# Fitting a nanobody to a DUF1905 protein

A phenylalanine flanked by glycines sits in a loop of our target, a DUF1905 domain-containing protein from Actinomycetota. The site around it includes aromatic strands, a helix bearing aspartates and a polar loop.

Target sequence: MQIEFAAPLWQWQVRTDSWWFVTVPPEHSDELADLPLPPRGFGSIRVRVTVGTTTWTTSVFPSDSNGGYVLPMKKKVREAEKLVPEKPVQVTLETIDV

Starting nanobody: QVQLQESGGGLVQPGGSLRLSCAASGFNFHKFRMYWVRQAPEKGLEWVSTINRKGNYKYYKDSVKGRFTVSRDNAKNTLYLQMNSLKPEDAAQYYCARGAHIAPLDDYRGQGTQVTVSS

Predicted complex (target, then binder):
């Protein structure tokens, strides 16, 4: 399954750790939530992600109180693509092993 | 704030039955797959069962298939685990969970309920 969207980059800071995410829009989060999961899964979904010219693999997680999936945005990707919180990020997700 | 509260554990003899409940609040319960996991002393967290958002697809660890039944009532924001034919190896603290144990995001699970199986 492949999903394309734009979403704002946002920061989550707990204790001494700071993490950056985008939230998958509700329509696409509902599609992710309905995927058949492997019997051993704990709700994470493996994805191949493309932002600008950068492609990497990671997982998305259901974290938002409304069932929104969140995508971690690694520091090296944010720097390479010059991502800023004020500008929506264009994201392509492709689910892996589903 | 997200809250999950497990109940229904207790002491039972081998072959007995228990029904666990998990009351959920602080999030849109019907939007999430839900999970039962367990932890025995000196063991890691073990996946037991998964149920989809509508409750019509259910998944089980091989060792509990045919003995355990997961269900949910989205109108009551409640998750259930019917445990039949209980074995000593099923003794554990049982937790319901909304999502995977993943840093940096907090693991959303309750305090757990103890299931003890012994004569």
């Amino acid at each position: 399954m492949q999903i394309e969207f734009a979403a704002p980059l946002w920061q989550w800071q707990v204790r001494t750790d700071s993490w950056w995410f985008v939230t998958v829009p509700p329509e696409h989060s509902d599609e992710l939530a309905d995927l058949p999961l492997p019997p051993r899964g704990f709700g994470s979904i493996r994805v191949r992600v493309t932002v600008g010219t950068t492609t990497w693999t990671t997982s998305v997680f259901p974290s938002d109180s409304n069932g929104g999936y969140v995508l971690p945005m690694k520091k090296k990707v944010r720097e390479a693509e010059k991502l800023v919180p004020e500008k929506p990020v264009q994201v392509t997700l492709e689910t892996i092993d589903v | 704030q997200v809250q999950l509260q497990e109940s229904g554990g207790g002491l039972v003899q081998p072959g007995g039955s228990l029904r666990l409940s998990c009351a959920a609040s602080g999030f849109n319960f019907h939007k999430f797959r839900m999970y039962w996991v367990r932890q025995a002393p000196e063991k890691g967290l073990e996946w037991v069962s998964t149920i989809n958002r509508k409750g019509n697809y259910k998944y089980y660890k091989d060792s509990v298939k045919g003995r355990f039944t997961v269900s949910r009532d989205n109108a009551k924001n409640t998750l259930y685990l019917q445990m039949n034919s209980l074995k000593p190896e099923d003794a554990a603290q049982y937790y319901c969970a909304r999502g995977a144990h993943i840093a940096p995001l907090d693991d959303y699970r309750g305090q757990g309920t103890q299931v003890t199986v012994s004569s």

Residues are numbered sequentially along each chain, without an antibody scheme. All structures and effects on binding here come from computation, not laboratory measurement.

That phenylalanine is target Phe42, and it initially lies against binder Tyr35 and Ala100. Of the nanobody's binding loops, CDR1 reaches the polar loop and the helix, CDR2 meets the helix, and CDR3 extends over the strands. Each mutant is built on the running best and compared with it.

## The Phe42 loop and the neighbouring helix

Q: Is binding lost by swapping binder alanine 100 to serine?

A: Yes, predicted binding declines, so alanine stays. This CDR3 residue rests against target Phe42 and shares a backbone hydrogen bond with it. The mutant cannot be placed reliably, but a polar hydroxyl may be unwelcome beside that ring.

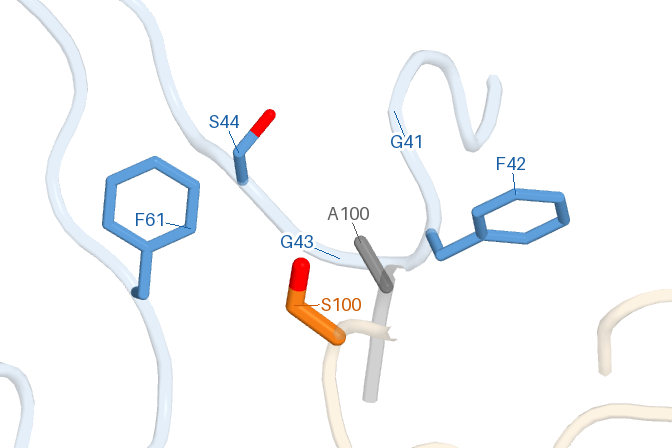
Alanine 100 to serine, with the old side chain gray, the new one orange and target residues, including Phe42 and Phe61, blue. Each close-up shows one of several predicted models, with close polar atoms joined by dashes; the discussion ignores those that don't recur across predictions.

Q: Is binding better after changing binder arginine 33 to tryptophan, or not?

A: Far better, the prediction says, and this becomes the running best. In CDR1, arginine hydrogen-bonds to target Tyr69 and the backbone of Leu32, Ala33 and Leu35. Tryptophan keeps just the Ala33 bond and the packing against target Leu37. Elsewhere, binder Thr50 gains a hydrogen bond to the backbone of target Pro39, and binder Ala100 meets target Phe61. A broad ring may suit this partly nonpolar spot better than a charge that must shed water.

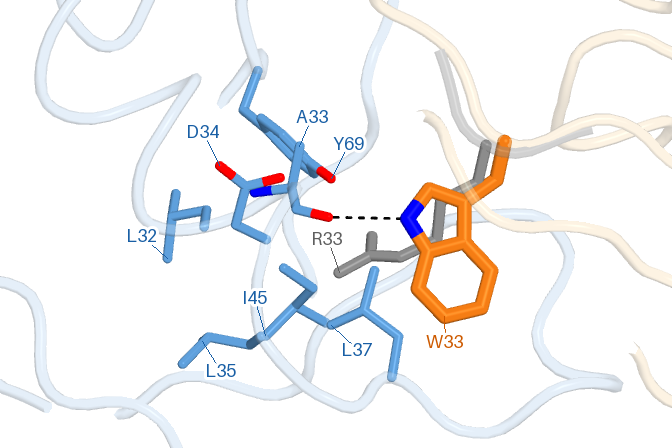
Arginine 33 to tryptophan, with target Leu32, Ala33, Leu35, Leu37 and Tyr69.

## The polar loop and the base of CDR3

Q: Swapping binder phenylalanine 32 to tryptophan would impair recognition of the target. True?

A: True, predicted recognition suffers badly, and phenylalanine stays. From CDR1, it fits against target Pro62, Ser65 and Gly67, whereas tryptophan meets Pro62 and Ser63. Binder Lys31 loses its salt bridge to target Asp30, binder Arg98 its hydrogen bond to target Ser63, and binder Trp47 its contact with target Phe42. Although binder His101 now reaches Ser63, the larger ring seems to unsettle the interface.

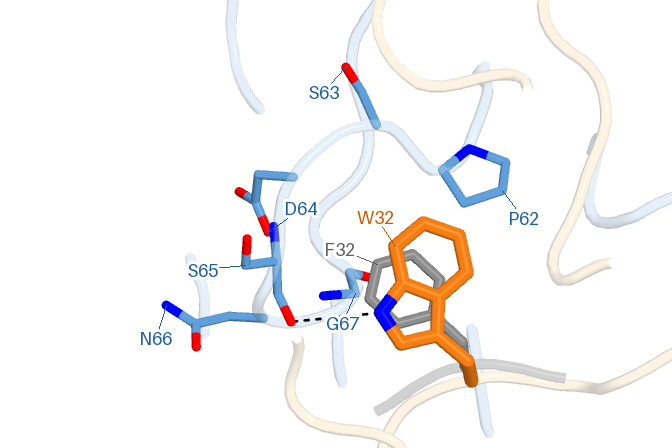
Phenylalanine 32 to tryptophan, beside the target loop from Pro62 to Gly67.

Q: Is binder glycine 99 to alanine an upgrade over the running best?

A: No, it is a large predicted downgrade. This CDR3 glycine only grazes target Phe42, and alanine also brushes Gly43 and Pro62. Binder Tyr35 gains a hydrogen bond to the Phe42 backbone, but binder Trp47, Ala100 and Pro104 part from target Phe42, Phe61 and Trp12, respectively. Even a methyl group may shift the loop.

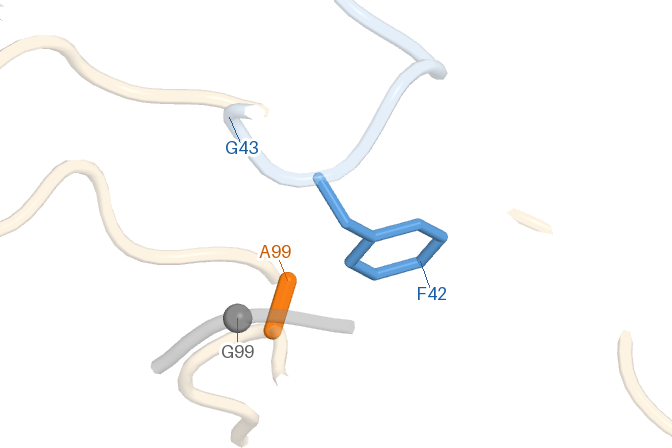
Glycine 99 to alanine, near target Phe42 and Gly43.

Q: Consider arginine 98 to tyrosine for the binder. Is it worth it?

A: Probably not; binding is predicted to fall steeply. Arginine reaches from CDR3 to hydrogen-bond with the backbone of target Ser63. No trustworthy arrangement emerges with tyrosine, whose rigid ring may be unable to copy that reach.

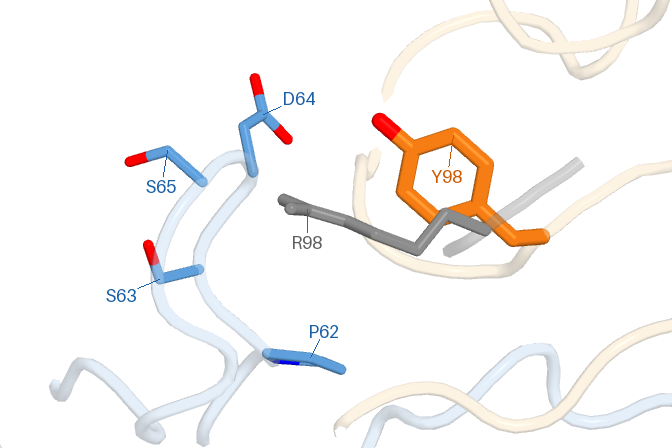
Arginine 98 to tyrosine, with target Pro62 through Ser65.

## The aromatic strands

Q: Is binding lost with binder leucine 105 to phenylalanine?

A: No, a gain is predicted, and the swap joins Trp33 in the running best. Leucine in this CDR3 position touches target Trp12, while phenylalanine lies against target Phe21 and Val70. The ring plausibly covers these hydrophobic strands better, even though binder Ala100 loses contact with target Phe61.

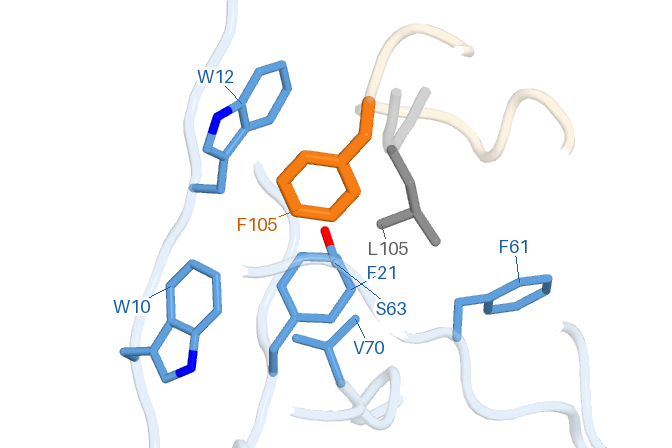
Leucine 105 to phenylalanine, among target Trp10, Trp12, Phe21 and Val70.

Q: Does binder isoleucine 102 to proline make binding better, or not?

A: It does not; modelled binding is worse. Either side chain reaches from CDR3 to target Phe61, while the mutant loses packing between binder Ala100 and target Phe42. These contacts leave the cause uncertain, though proline may constrain the loop awkwardly.

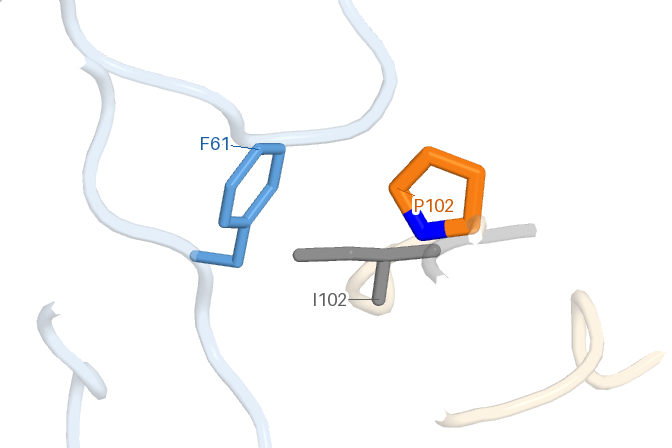
Isoleucine 102 to proline, beside target Phe61.

Q: Changing binder alanine 103 to proline would impair recognition. True?

A: True, recognition is expected to be severely impaired. This CDR3 alanine sits against target Trp19, and the mutant's position is too uncertain to read contacts from. Proline restricts the backbone and removes its amide hydrogen, either of which could disturb the loop.

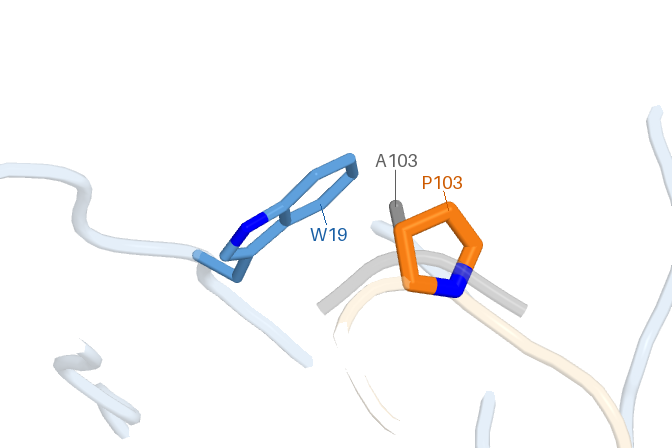
Alanine 103 to proline, beside target Trp19.

## Along the target's loops

Q: Is binder asparagine 28 to aspartate an upgrade for binding?

A: No, it is computed to be a major downgrade. This CDR1 asparagine pairs backbone to backbone with target Ser65, and both touches and hydrogen-bonds to target Asn66. Aspartate yields no dependable complex. Its side chain cannot donate a hydrogen bond, and its charge may be unwelcome near target Asp64.

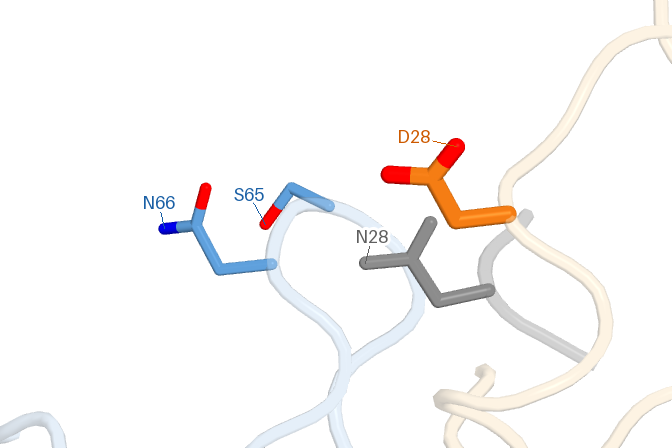
Asparagine 28 to aspartate, with target Ser65 and Asn66.

Q: What about glycine 99 to isoleucine in the binder? Is that worthwhile?

A: Probably not; a sharp drop in binding is predicted. Glycine makes only glancing contact with target Phe42, and the mutant has no clear placement. Together with the alanine result, this suggests that CDR3 needs glycine's small size or backbone freedom here.

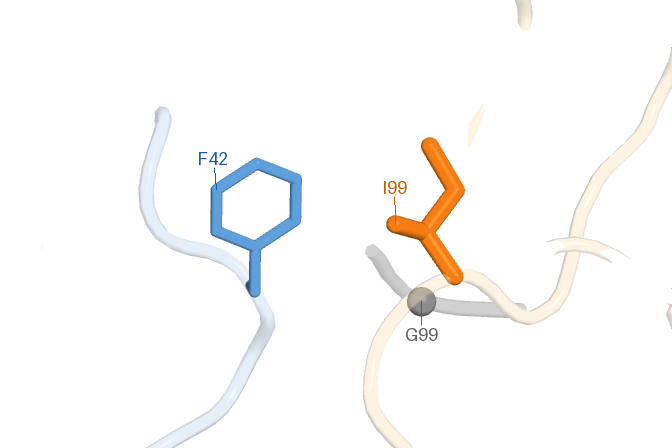
Glycine 99 to isoleucine, near target Phe42.

Q: Is binding lost on swapping binder histidine 101 to serine?

A: No, predicted binding improves, and serine enters the running best. Histidine has no consistent target contact, and serine merely skims target Phe61 and Ser63. Its CDR3 neighbour Ile102, however, gains packing against target Phe21 and Pro72, while binder Ala100 gives up packing against target Phe42. The smaller residue may let its neighbour settle onto the strands.

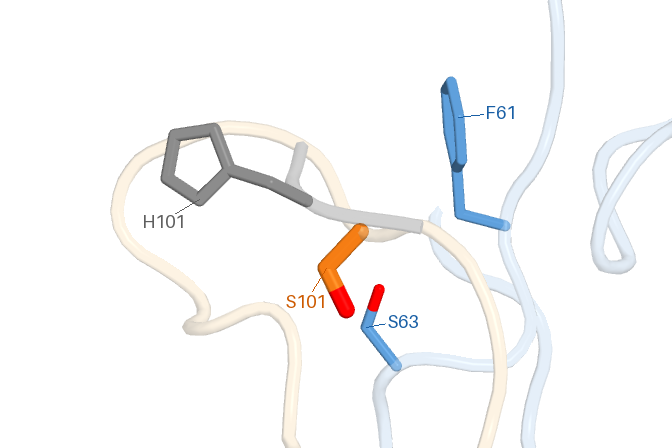
Histidine 101 to serine, with target Phe61 and Ser63.

Q: With Phe105 and Ser101 now in the binder, is binding better after phenylalanine 32 to tryptophan, or not?

A: No, it is again predicted to be far worse. The new ring keeps target Pro62 but trades Ser65 and Gly67 for Ser63 and Asp64. Binder Asn28 lets go of target Asn66, and binder Trp47 of target Phe42. A new salt bridge from binder Lys54 to target Asp34 and packing of binder Tyr57 against target Pro36 apparently cannot compensate.

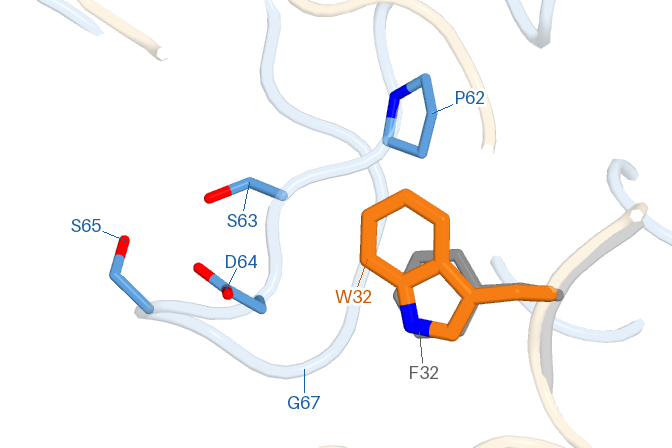
Phenylalanine 32 to tryptophan, with target Pro62 through Ser65 and Gly67.

## Hydrophobic contacts across strands and loop

Q: Beside Ser101, binder isoleucine 102 to proline would impair recognition. True?

A: True, and this time the predicted loss is large. Isoleucine now contacts target Phe21, Phe61 and Pro72, so there may be more packing to lose. The proline mutant cannot be positioned with any certainty.

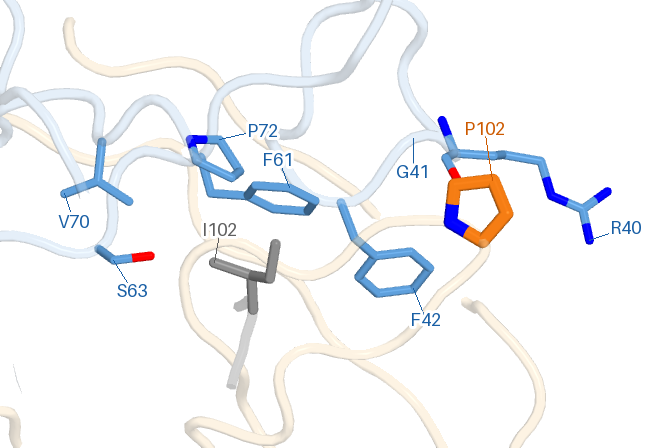
Isoleucine 102 to proline, overlaid on the earlier design's pose, with target Phe21, Phe61 and Pro72 omitted or drawn according to the view, which includes Phe42, Phe61, Val70 and Pro72.

Q: Is binder threonine 50 to proline an upgrade over the running best?

A: No, the prediction is a steep downgrade. This CDR2 threonine rests against target Pro39 and hydrogen-bonds to its backbone. The mutant's contacts are unresolved, but proline cannot donate that bond and may distort the binder's own backbone.

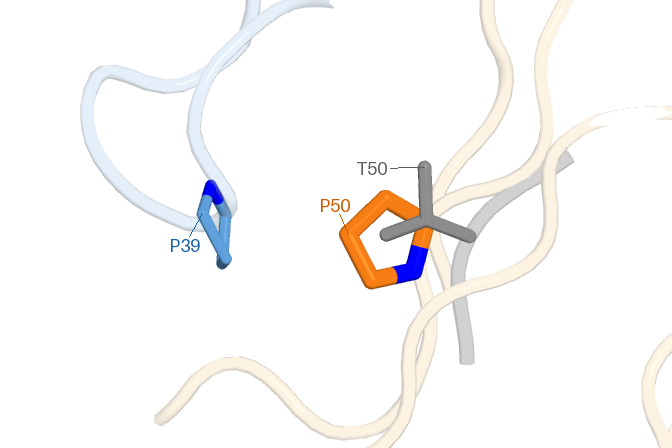
Threonine 50 to proline, beside target Pro39.

Q: Suppose we swap binder phenylalanine 105 to glycine. Worth it?

A: Probably not; binding is expected to weaken greatly. In the running best, the ring spans target Trp10, Phe21, Ser63 and Val70. Glycine gives no convincing complex, presumably because it removes that packing and loosens CDR3.

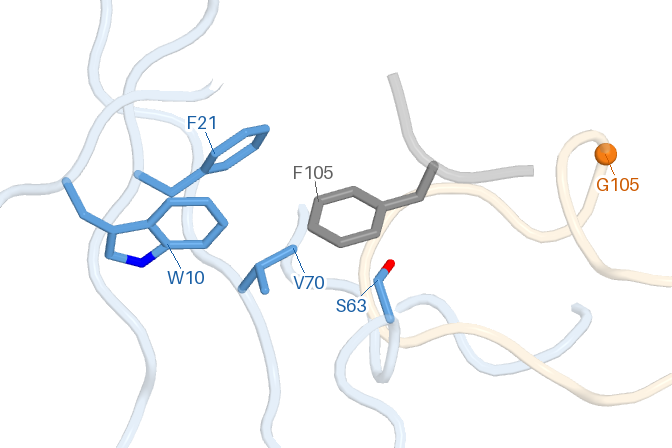
Phenylalanine 105 to glycine, overlaid on the earlier design's pose, with target Trp10, Phe21, Ser63 and Val70.

Q: Is binding lost with binder alanine 100 to leucine?

A: Yes, computed binding declines sharply. Alanine still shares its backbone hydrogen bond with target Phe42, whereas the mutant finds no reliable fit. With the backbones so close, there may be little room for leucine, or even for the serine tried earlier.

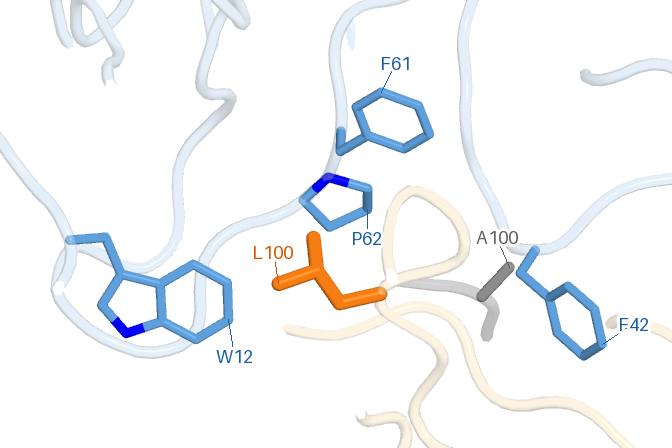
Alanine 100 to leucine, with target Trp12, Phe42, Phe61 and Pro62.

## The whole interface

The overall best carries arginine 33 to tryptophan, histidine 101 to serine and leucine 105 to phenylalanine. It is predicted to bind far better than the start, with a confidently modelled interface.

Final sequence: QVQLQESGGGLVQPGGSLRLSCAASGFNFHKFWMYWVRQAPEKGLEWVSTINRKGNYKYYKDSVKGRFTVSRDNAKNTLYLQMNSLKPEDAAQYYCARGASIAPFDDYRGQGTQVTVSS

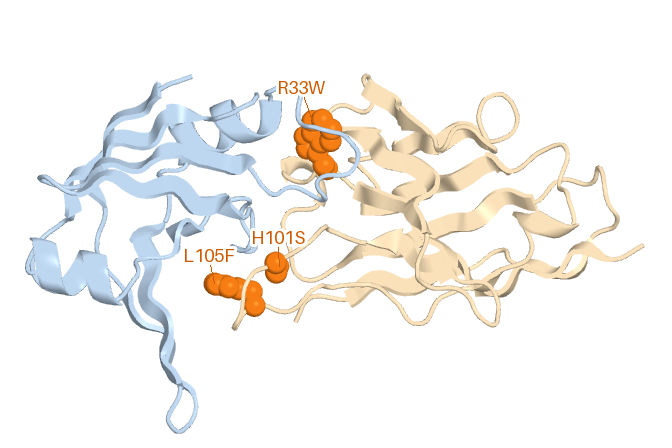
The final complex, with the target pale blue, the binder pale orange and side chains that differ from the start as orange spheres.

Against the target's strands, the predictions favor hydrophobic cover from binder Ile102, Ala103, Pro104 and Phe105, with a small serine alongside at 101. Near the helix they favor aromatic Trp33 in the binder, while its Lys31 and Arg53, never varied, pair with the target's aspartates.

At the polar loop, they favor binder Phe32 over a larger ring, along with hydrogen bonds from binder Asn28 and Arg98. The target's Phe42 loop is held by binder Tyr35, Val37, Trp47, Thr50 and Tyr59, with small Gly99 and Ala100 close by.

In the binder, the predictions argue against added bulk at 32, 99 or 100, proline at 50, 102 or 103, aspartate at 28, tyrosine at 98, and stripping the side chain from 105.